Designing a minibinder against RNA polymerase subunit F

The target is DNA-directed RNA polymerase subunit F from Candidatus Pacearchaeota.

Target sequence: MILDMKPVSLAEVKEIIKNMDEKKSLEDYLKKFNKLSNEKADKLKESVKGLDNPKIREDDFIKLADFVPKTSEDINKIFNDVSLNEEEINALLEILKEY

Starting binder: MLRIPKNLGPLAEFGLAQFYGVKTKEGTSLVTSVLVFPKKGKNKKEVQRFFIYYDGKDLYIQKVEKRSPKPLEKPKKVSNKELLEYLENVRKKQ

This is the structural model for those sequences.
């Protein structure tokens, strides 16, 4: 029975698997791609939530925290089925540059 | 028992990977989510998303909505080798 399903950041995955056996492949993946600590990932997500932009959803907060895009091109890859205007993109870039 | 695909590293070469935590009565599990970007010269908004997970013993891939966990098709049973072939074929057809 599925009790709950929620997106998790790479930083959160590290905590989920800490007691897991046979985790080397995932640990190698996290070492290569996990950019932010749990604290910084949470701060980034809260800063983005502070924009109060209805186009930005829960999956998007997690993708932003995992990928930490630094260009408008990379932001548009994450927001591939919704159009962000220049002001919205710049607001995200301003937050993301601190990470 | 938590199980993960053996080919996670190569999955990052197809696109942006993400994870979901799934709680069941049997414990916590992980579902791998992969956004597959089109090759150069294709419509950048033609991104497809797949969930990759074990159902207890077999590995599955399932097309889902890009920004929600809603399934778009039935899950397909795959081996770890078949997983990479499936994603490559998806990318080639875009």
């Amino acid at each position: 029975m599925i009790l709950d399903m929620k997106p998790v950041s790479l930083a959160e995955v590290k905590e989920i698997i800490k007691n897991m056996d046979e985790k080397k492949s995932l640990e190698d993946y996290l070492k290569k791609f996990n950019k932010l600590s749990n604290e910084k990932a949470d701060k980034l997500k809260e800063s983005v939530k502070g924009l109060d932009n209805p186009k930005i959803r829960e999956d998007d907060f997690i993708k932003l925290a995992d990928f930490v895009p630094k260009t408008s091109e990379d932001i548009n890859k994450i927001f591939n089925d919704v159009s962000l205007n220049e002001e919205e993109i710049n607001a995200l870039l301003e937050i993301l540059k601190e990470y | 028992m938590l199980r993960i695909p053996k080919n996670l590293g190569p999955l990052a070469e197809f696109g942006l990977a993400q994870f979901y935590g799934v709680k069941t009565k049997e414990g916590t599990s992980l579902v791998t989510s992969v956004l597959v970007f089109p090759k150069k010269g294709k419509n950048k908004k033609e991104v497809q998303r797949f969930f990759i997970y074990y159902d207890g013993k077999d590995l599955y891939i399932q097309k889902v909505e890009k920004r929600s966990p809603k399934p778009l098709e039935k899950p397909k049973k795959v081996s770890n080798k078949e997983l990479l072939e499936y994603l490559e074929n998806v990318r080639k057809k875009q």

Every structure described here, and every gain, loss or tie in binding, is computed rather than measured.

Does the F19D variant lose predicted affinity relative to the starting design? Yes, affinity is lost. In the binder's first strand, Phe19 makes a backbone hydrogen bond with target Val8 and sets its ring among target Leu10, Val13, Leu26 and Tyr29. With aspartate, the binder cannot be placed reliably, so the new contacts are unknown. A small, charged side chain probably suits this hydrophobic patch poorly.

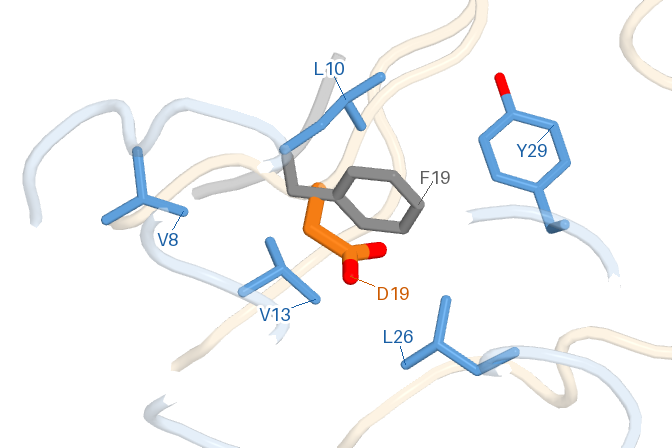
F19D laid onto the earlier pose near target Val8, Leu10, Val13, Leu26 and Tyr29, with the old side chain gray, the new one orange and target residues blue. Here and below, any dashes link polar atoms that lie close in one sampled model; some don't hold up in repeat predictions, and the text doesn't count them.

After the T24Y edit, does predicted binding go down? No, it stays about level. Binder Thr24, also in the first strand, rests against target Met1, whereas tyrosine rests against target Ile2. Elsewhere, binder Ser68 gains a backbone hydrogen bond to target Asp59. The larger side chain seems merely to trade neighbors, and the starting design remains the running best.

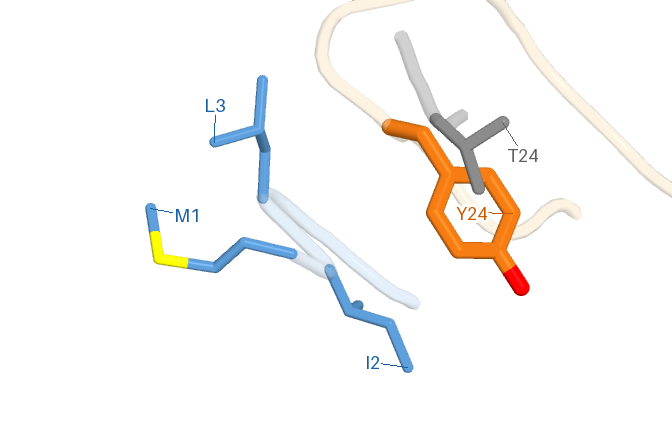
T24Y beside target Met1, Ile2 and Leu3.

Is binding with Y20L predicted to be tighter, looser or the same? Looser. Tyr20, in the binder's first strand, lies along target Met5, Lys6 and Pro7 and hydrogen bonds to target Asp59. The leucine variant yields no trustworthy pose. Leucine lacks both the ring and the hydroxyl, and either loss could matter.

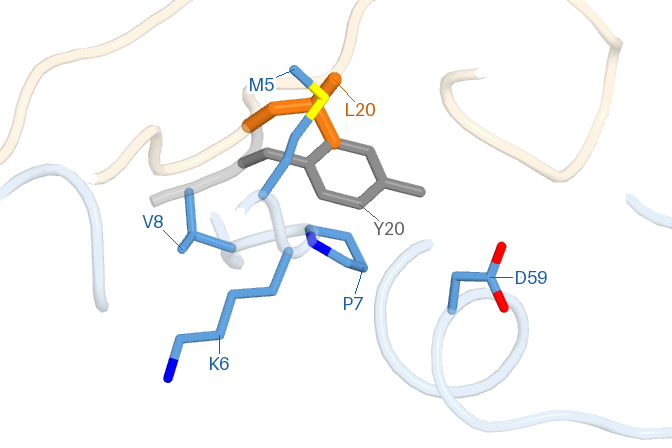
Y20L with target Met5, Lys6, Pro7, Val8 and Asp59.

Does G21L cost the binder predicted affinity? No, it gains affinity. This first-strand position keeps its backbone hydrogen bond with target Lys6, and leucine now reaches target Val8 and Ile16, while binder Leu30 loses touch with that isoleucine. Binder Ile4 also meets target Lys23, and binder Leu8 gains a backbone hydrogen bond to target Ser25. Covering hydrophobic surface that glycine cannot reach is a likely benefit. This variant becomes the running best.

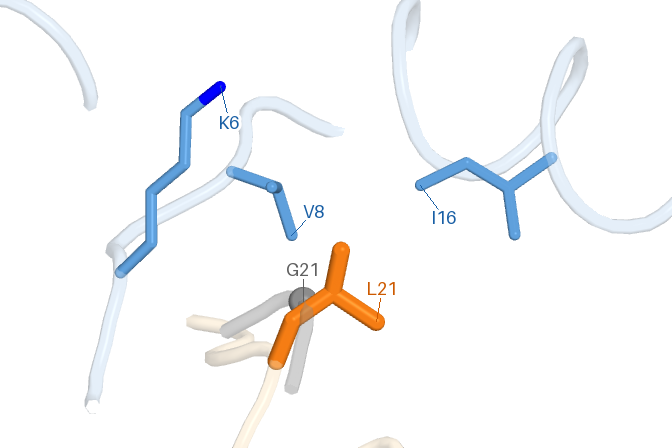
G21L next to target Lys6, Val8 and Ile16.

With P69L in place, does modelled binding fall? No, it holds roughly steady, and the edit is left behind. Proline and leucine both touch target Met5 from this binder loop, which suggests that either nonpolar side chain will do. Contacts shift elsewhere, with binder Ile4 reaching target Ile17 and binder Gln18 leaving target Ile62, to no clear net effect.

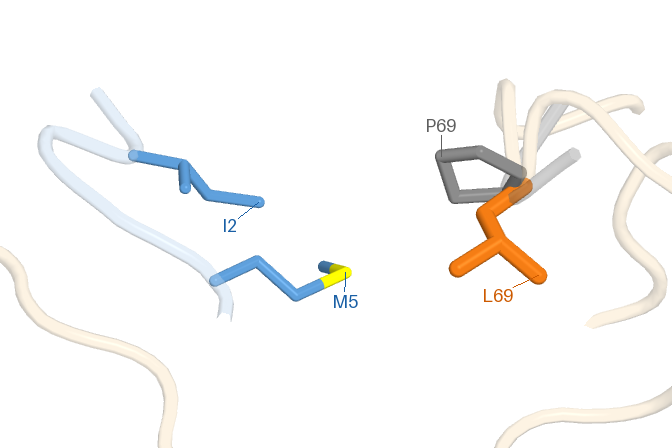
P69L near target Ile2 and Met5.

What is the prediction for A12I: tighter, looser or the same? About the same, so alanine stays. Ala12, in the binder's first helix, touches target Phe33, and isoleucine extends that contact to target Tyr29 and Lys32. Binder Ala17 gains a backbone hydrogen bond to target Tyr29, while binder Gln18 slips away from target Ile62. Touching more of the target does not automatically improve a design.

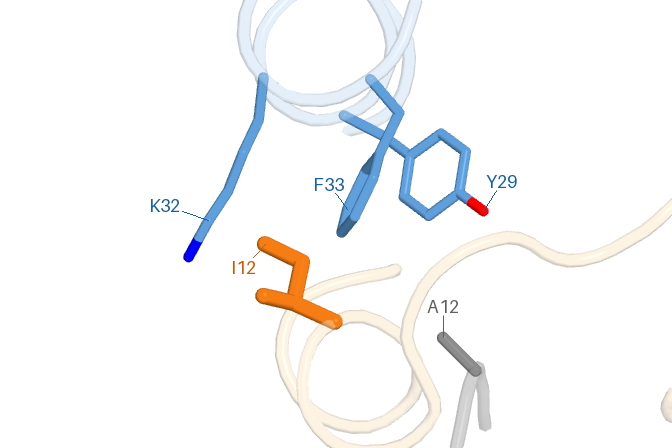
A12I with target Tyr29, Lys32 and Phe33, the old binder laid onto the new pose.

Is the L35E variant expected to lose affinity? No, it is expected to gain. Leu35, in the binder's second strand, only grazes target Lys63 and Asn80. Glutamate forms a salt bridge with the lysine and a hydrogen bond with the asparagine. Matching these polar neighbors apparently outweighs the contacts that binder Lys44 loses with target Phe79 and Asn80. The edit joins G21L in the running best.

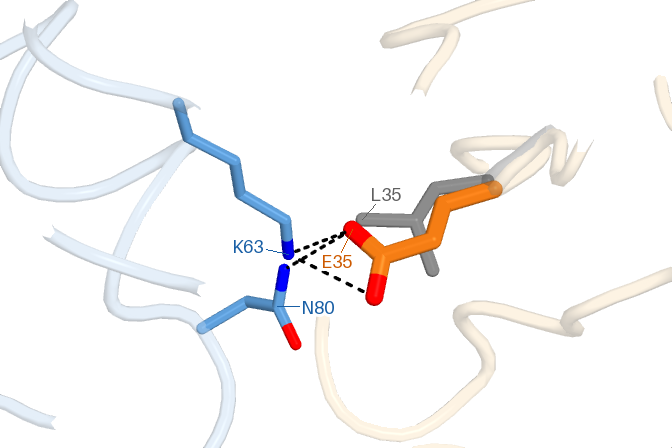
L35E beside target Lys63 and Asn80.

Does predicted binding weaken after L8P? No, it strengthens, and the edit is carried forward. Leu8, in the binder's first helix, contacts target Leu26 and Tyr29 and makes a backbone hydrogen bond to target Ser25. Proline sits against all three. The hydrogen bond to that serine now comes from binder Lys6 instead of binder Asn7 and Leu8, and binder Leu21 loses contact with target Val8. Proline may help by stiffening the backbone where the helix begins.

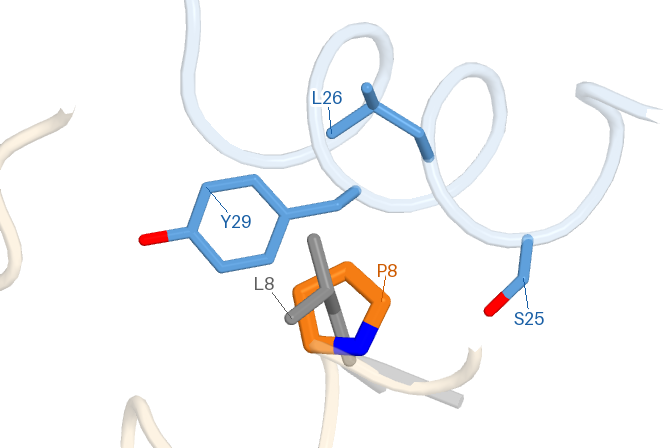
L8P with target Ser25, Leu26 and Tyr29.

Does L16K make modelled binding tighter, looser or no different? Much looser. Leu16, in the binder's first strand, lies against target Phe67. Lysine still reaches that ring, but it brings a charge to a nonpolar contact, which is probably costly. Binder Pro8 also loses its contacts with target Ser25 and Leu26, although binder Leu21 regains target Val8.

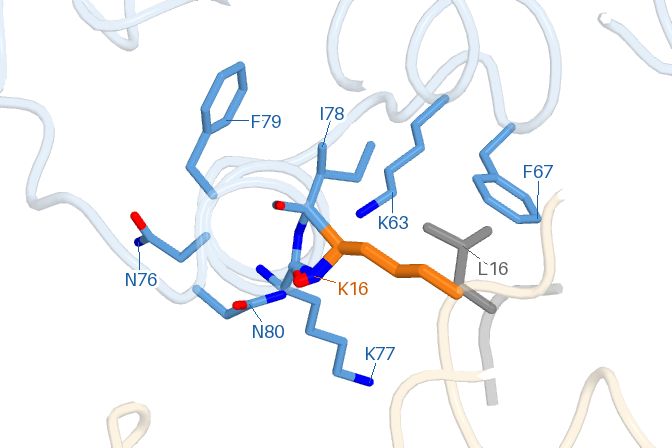
L16K amid target residues including Lys63, Phe67 and Ile78.

Does the A17V variant give up predicted affinity? No, it gains some and becomes the running best. Ala17, in the binder's first strand, only brushes target Tyr29, and valine makes similarly faint contact with target Tyr29 and Phe67. Binder Pro8 meanwhile stops touching target Ser25. These contacts do not explain the gain, though valine's general preference for strands may contribute.

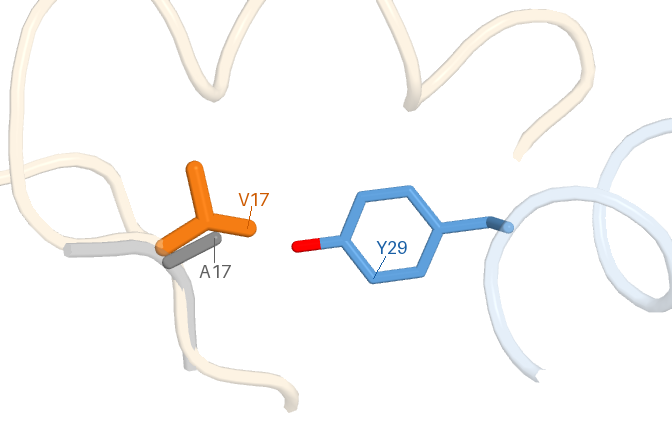
A17V near target Tyr29.

After L21A, does computed binding drop? Yes, it drops. The binder's first strand keeps its backbone hydrogen bond with target Lys6, but alanine loses the packing that leucine has against that residue in the running best. Binder Leu30 regains target Ile16, evidently without making up the difference. Leucine outranks both glycine and alanine here, suggesting that the position benefits from hydrophobic bulk.

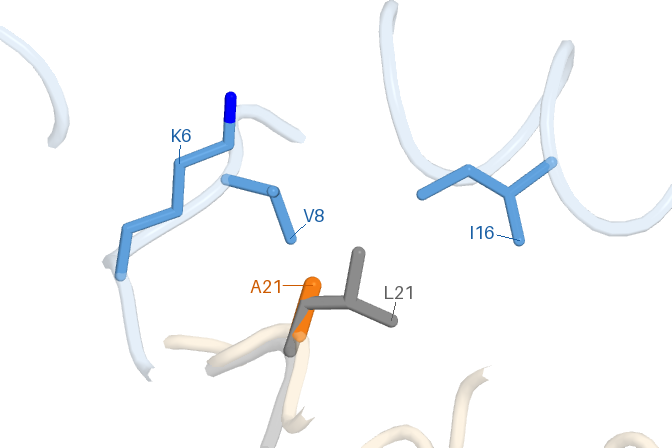
L21A with target Lys6, Val8 and Ile16.

What is the verdict on R67K: tighter, looser or the same predicted binding? Much the same, so arginine stays. From a binder loop, Arg67 forms salt bridges with target Asp60 and Asp81 while lying against the similarly charged target Arg57. Lysine keeps the bridge to Asp81 and remains near Arg57. The bridge to Asp60 appears dispensable.

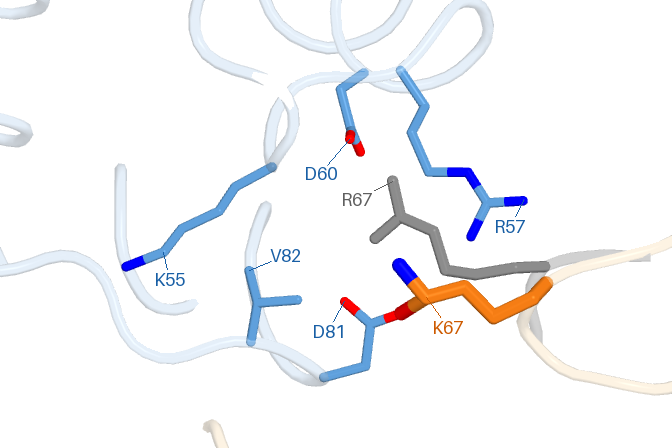
R67K near target Arg57, Asp60 and Asp81.

Is affinity predicted to be lost with F19G? Yes, and the loss is large. Glycine preserves the backbone hydrogen bond between the binder's first strand and target Val8, but all the ring's contacts with target Leu10, Val13, Leu26 and Tyr29 disappear. Together with F19D, this suggests that the patch needs filling by a large nonpolar group. Glycine's flexibility may also unsettle the strand.

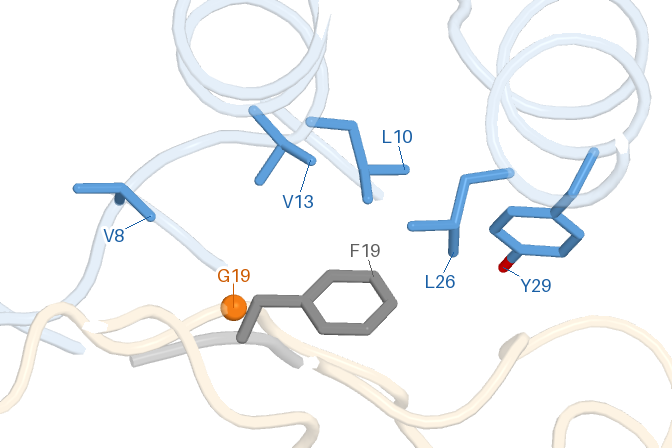
F19G with target Val8, Leu10, Val13, Leu26 and Tyr29.

Does modelled binding decline after R67E? No, it stays about level, and the running best is unchanged. Reversing the charge in this binder loop removes the salt bridges to target Asp60 and Asp81. Glutamate still touches target Arg57, but sits near the negative Asp81. With both charges on this part of the target, attraction and repulsion may roughly offset each other.

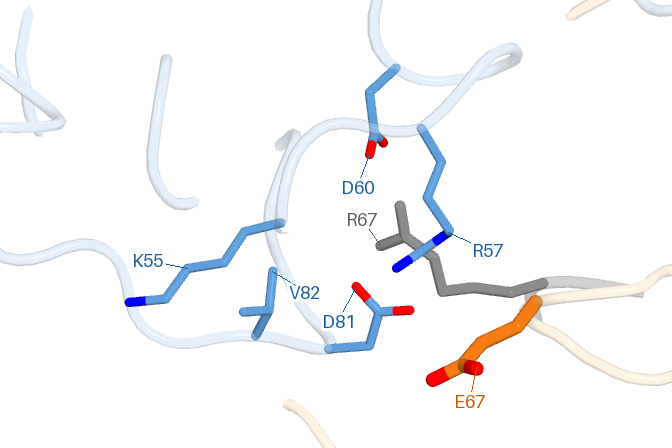
R67E beside target Arg57, Asp60 and Asp81.

Tighter, looser or the same: what is computed for D55K? About the same, and the edit is not kept. Neither aspartate nor lysine makes a lasting contact with the target from this binder loop, which probably explains why the charge matters so little.

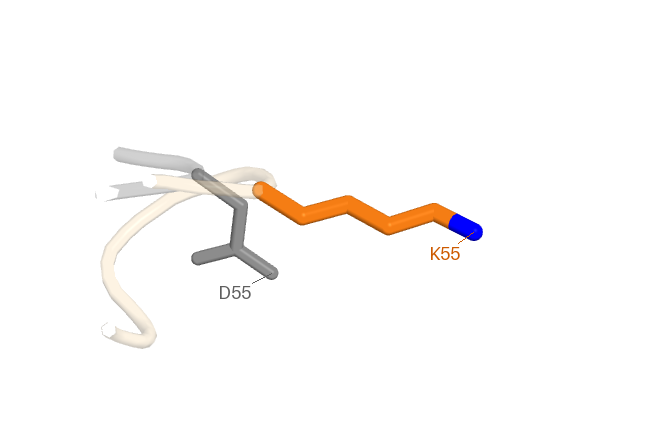
D55K, with no target residue close enough to be drawn.

Does the K6T variant lose predicted affinity? Yes, it does. Binder Lys6, in the loop before the first helix, makes a backbone hydrogen bond to target Ser25, whereas threonine has no stable target contact. Binder Asn7 now touches that serine, and binder Leu30 leaves target Val13, among other shifts. Because the lost bond belongs to the backbone, the branched threonine may act by changing the loop's shape.

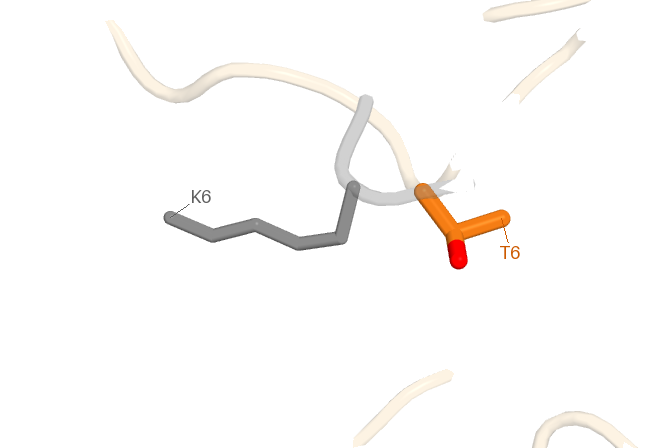
K6T, with no target residue near enough to appear.

Once K25L is made, does expected binding go down? No, it is roughly unchanged, so lysine stays. Binder Lys25 sits in a loop and scarcely reaches target Met1 and Leu3. Leucine settles against Leu3, and binder Leu21 picks up target Ile16, but these added hydrophobic contacts seem to be worth little.

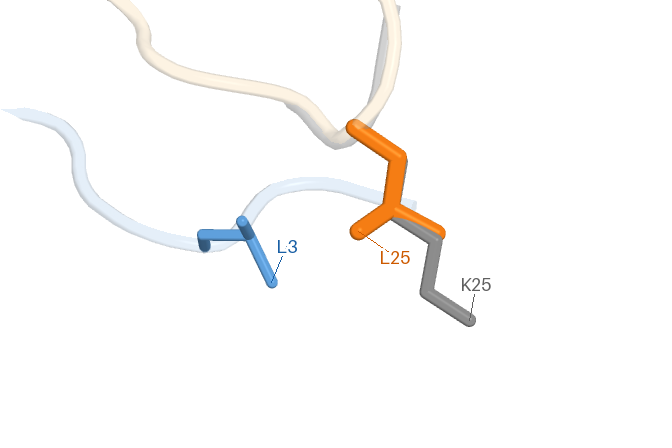
K25L next to target Leu3.

Is R67M predicted to bind more tightly, more loosely or about the same? About the same, and it is not adopted. Methionine keeps this binder loop touching target Asp81, but gives up the salt bridges to target Asp60 and Asp81 along with the repulsion from target Arg57. Positive, negative and neutral side chains all fare alike here, so the position probably contributes little overall.

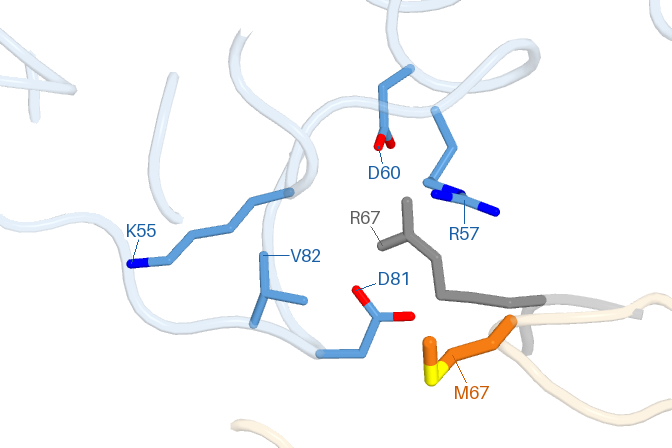
R67M with target Arg57, Asp60 and Asp81.

Does I4H lower the computed affinity? Yes, it lowers it. From a binder loop, Ile4 nestles against target Met20, Lys23 and Leu26. Histidine keeps those neighbors and adds a hydrogen bond to the backbone of target Glu22, while binder Pro8 loses target Leu26. The new bond apparently does not compensate for placing a more polar ring on a largely greasy surface.

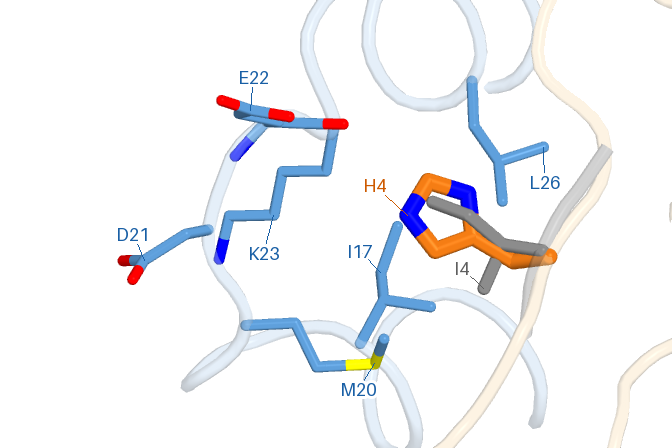
I4H among target residues including Met20, Glu22, Lys23 and Leu26.

The best design overall carries L8P+A17V+G21L+L35E. Its predicted binding is far better than that of the start, and its interface is modelled with confidence.

Final binder: MLRIPKNPGPLAEFGLVQFYLVKTKEGTSLVTSVEVFPKKGKNKKEVQRFFIYYDGKDLYIQKVEKRSPKPLEKPKKVSNKELLEYLENVRKKQ

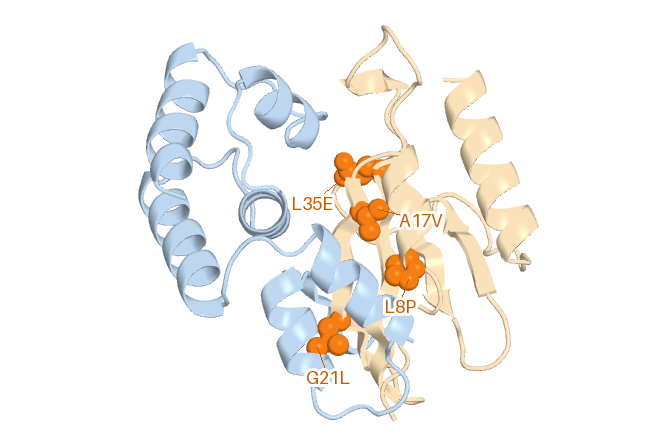
The whole final complex, with the target pale blue, the binder pale orange and the side chains that differ from the start as orange spheres.

Against this target, the predictions favor a binder strand that pairs its backbone with the target stretch from Leu3 to Val8 and covers the neighboring surface with substantial side chains. On the binder, that means a large hydrophobic residue such as phenylalanine at 19, tyrosine at 20, and leucine at 16 and 21. Valine is preferred to alanine at 17, for reasons the contacts leave open.

Around that strand, the predictions favor a nonpolar side chain at binder position 4, proline at 8 against target Leu26 and Tyr29, and lysine over threonine at 6, where the backbone meets target Ser25. Glutamate at binder position 35 suits the polar pair of target Lys63 and Asn80.

The changes most worth avoiding are stripping the side chain from binder position 19 and putting lysine at 16. Aspartate at 19, leucine at 20, a small residue at 21 and histidine at 4 also lower predicted binding. Binder positions 12, 24, 25, 55, 67 and 69 tolerate the replacements tried without clear benefit, so an extra contact or salt bridge is not, by itself, a reason to expect tighter binding.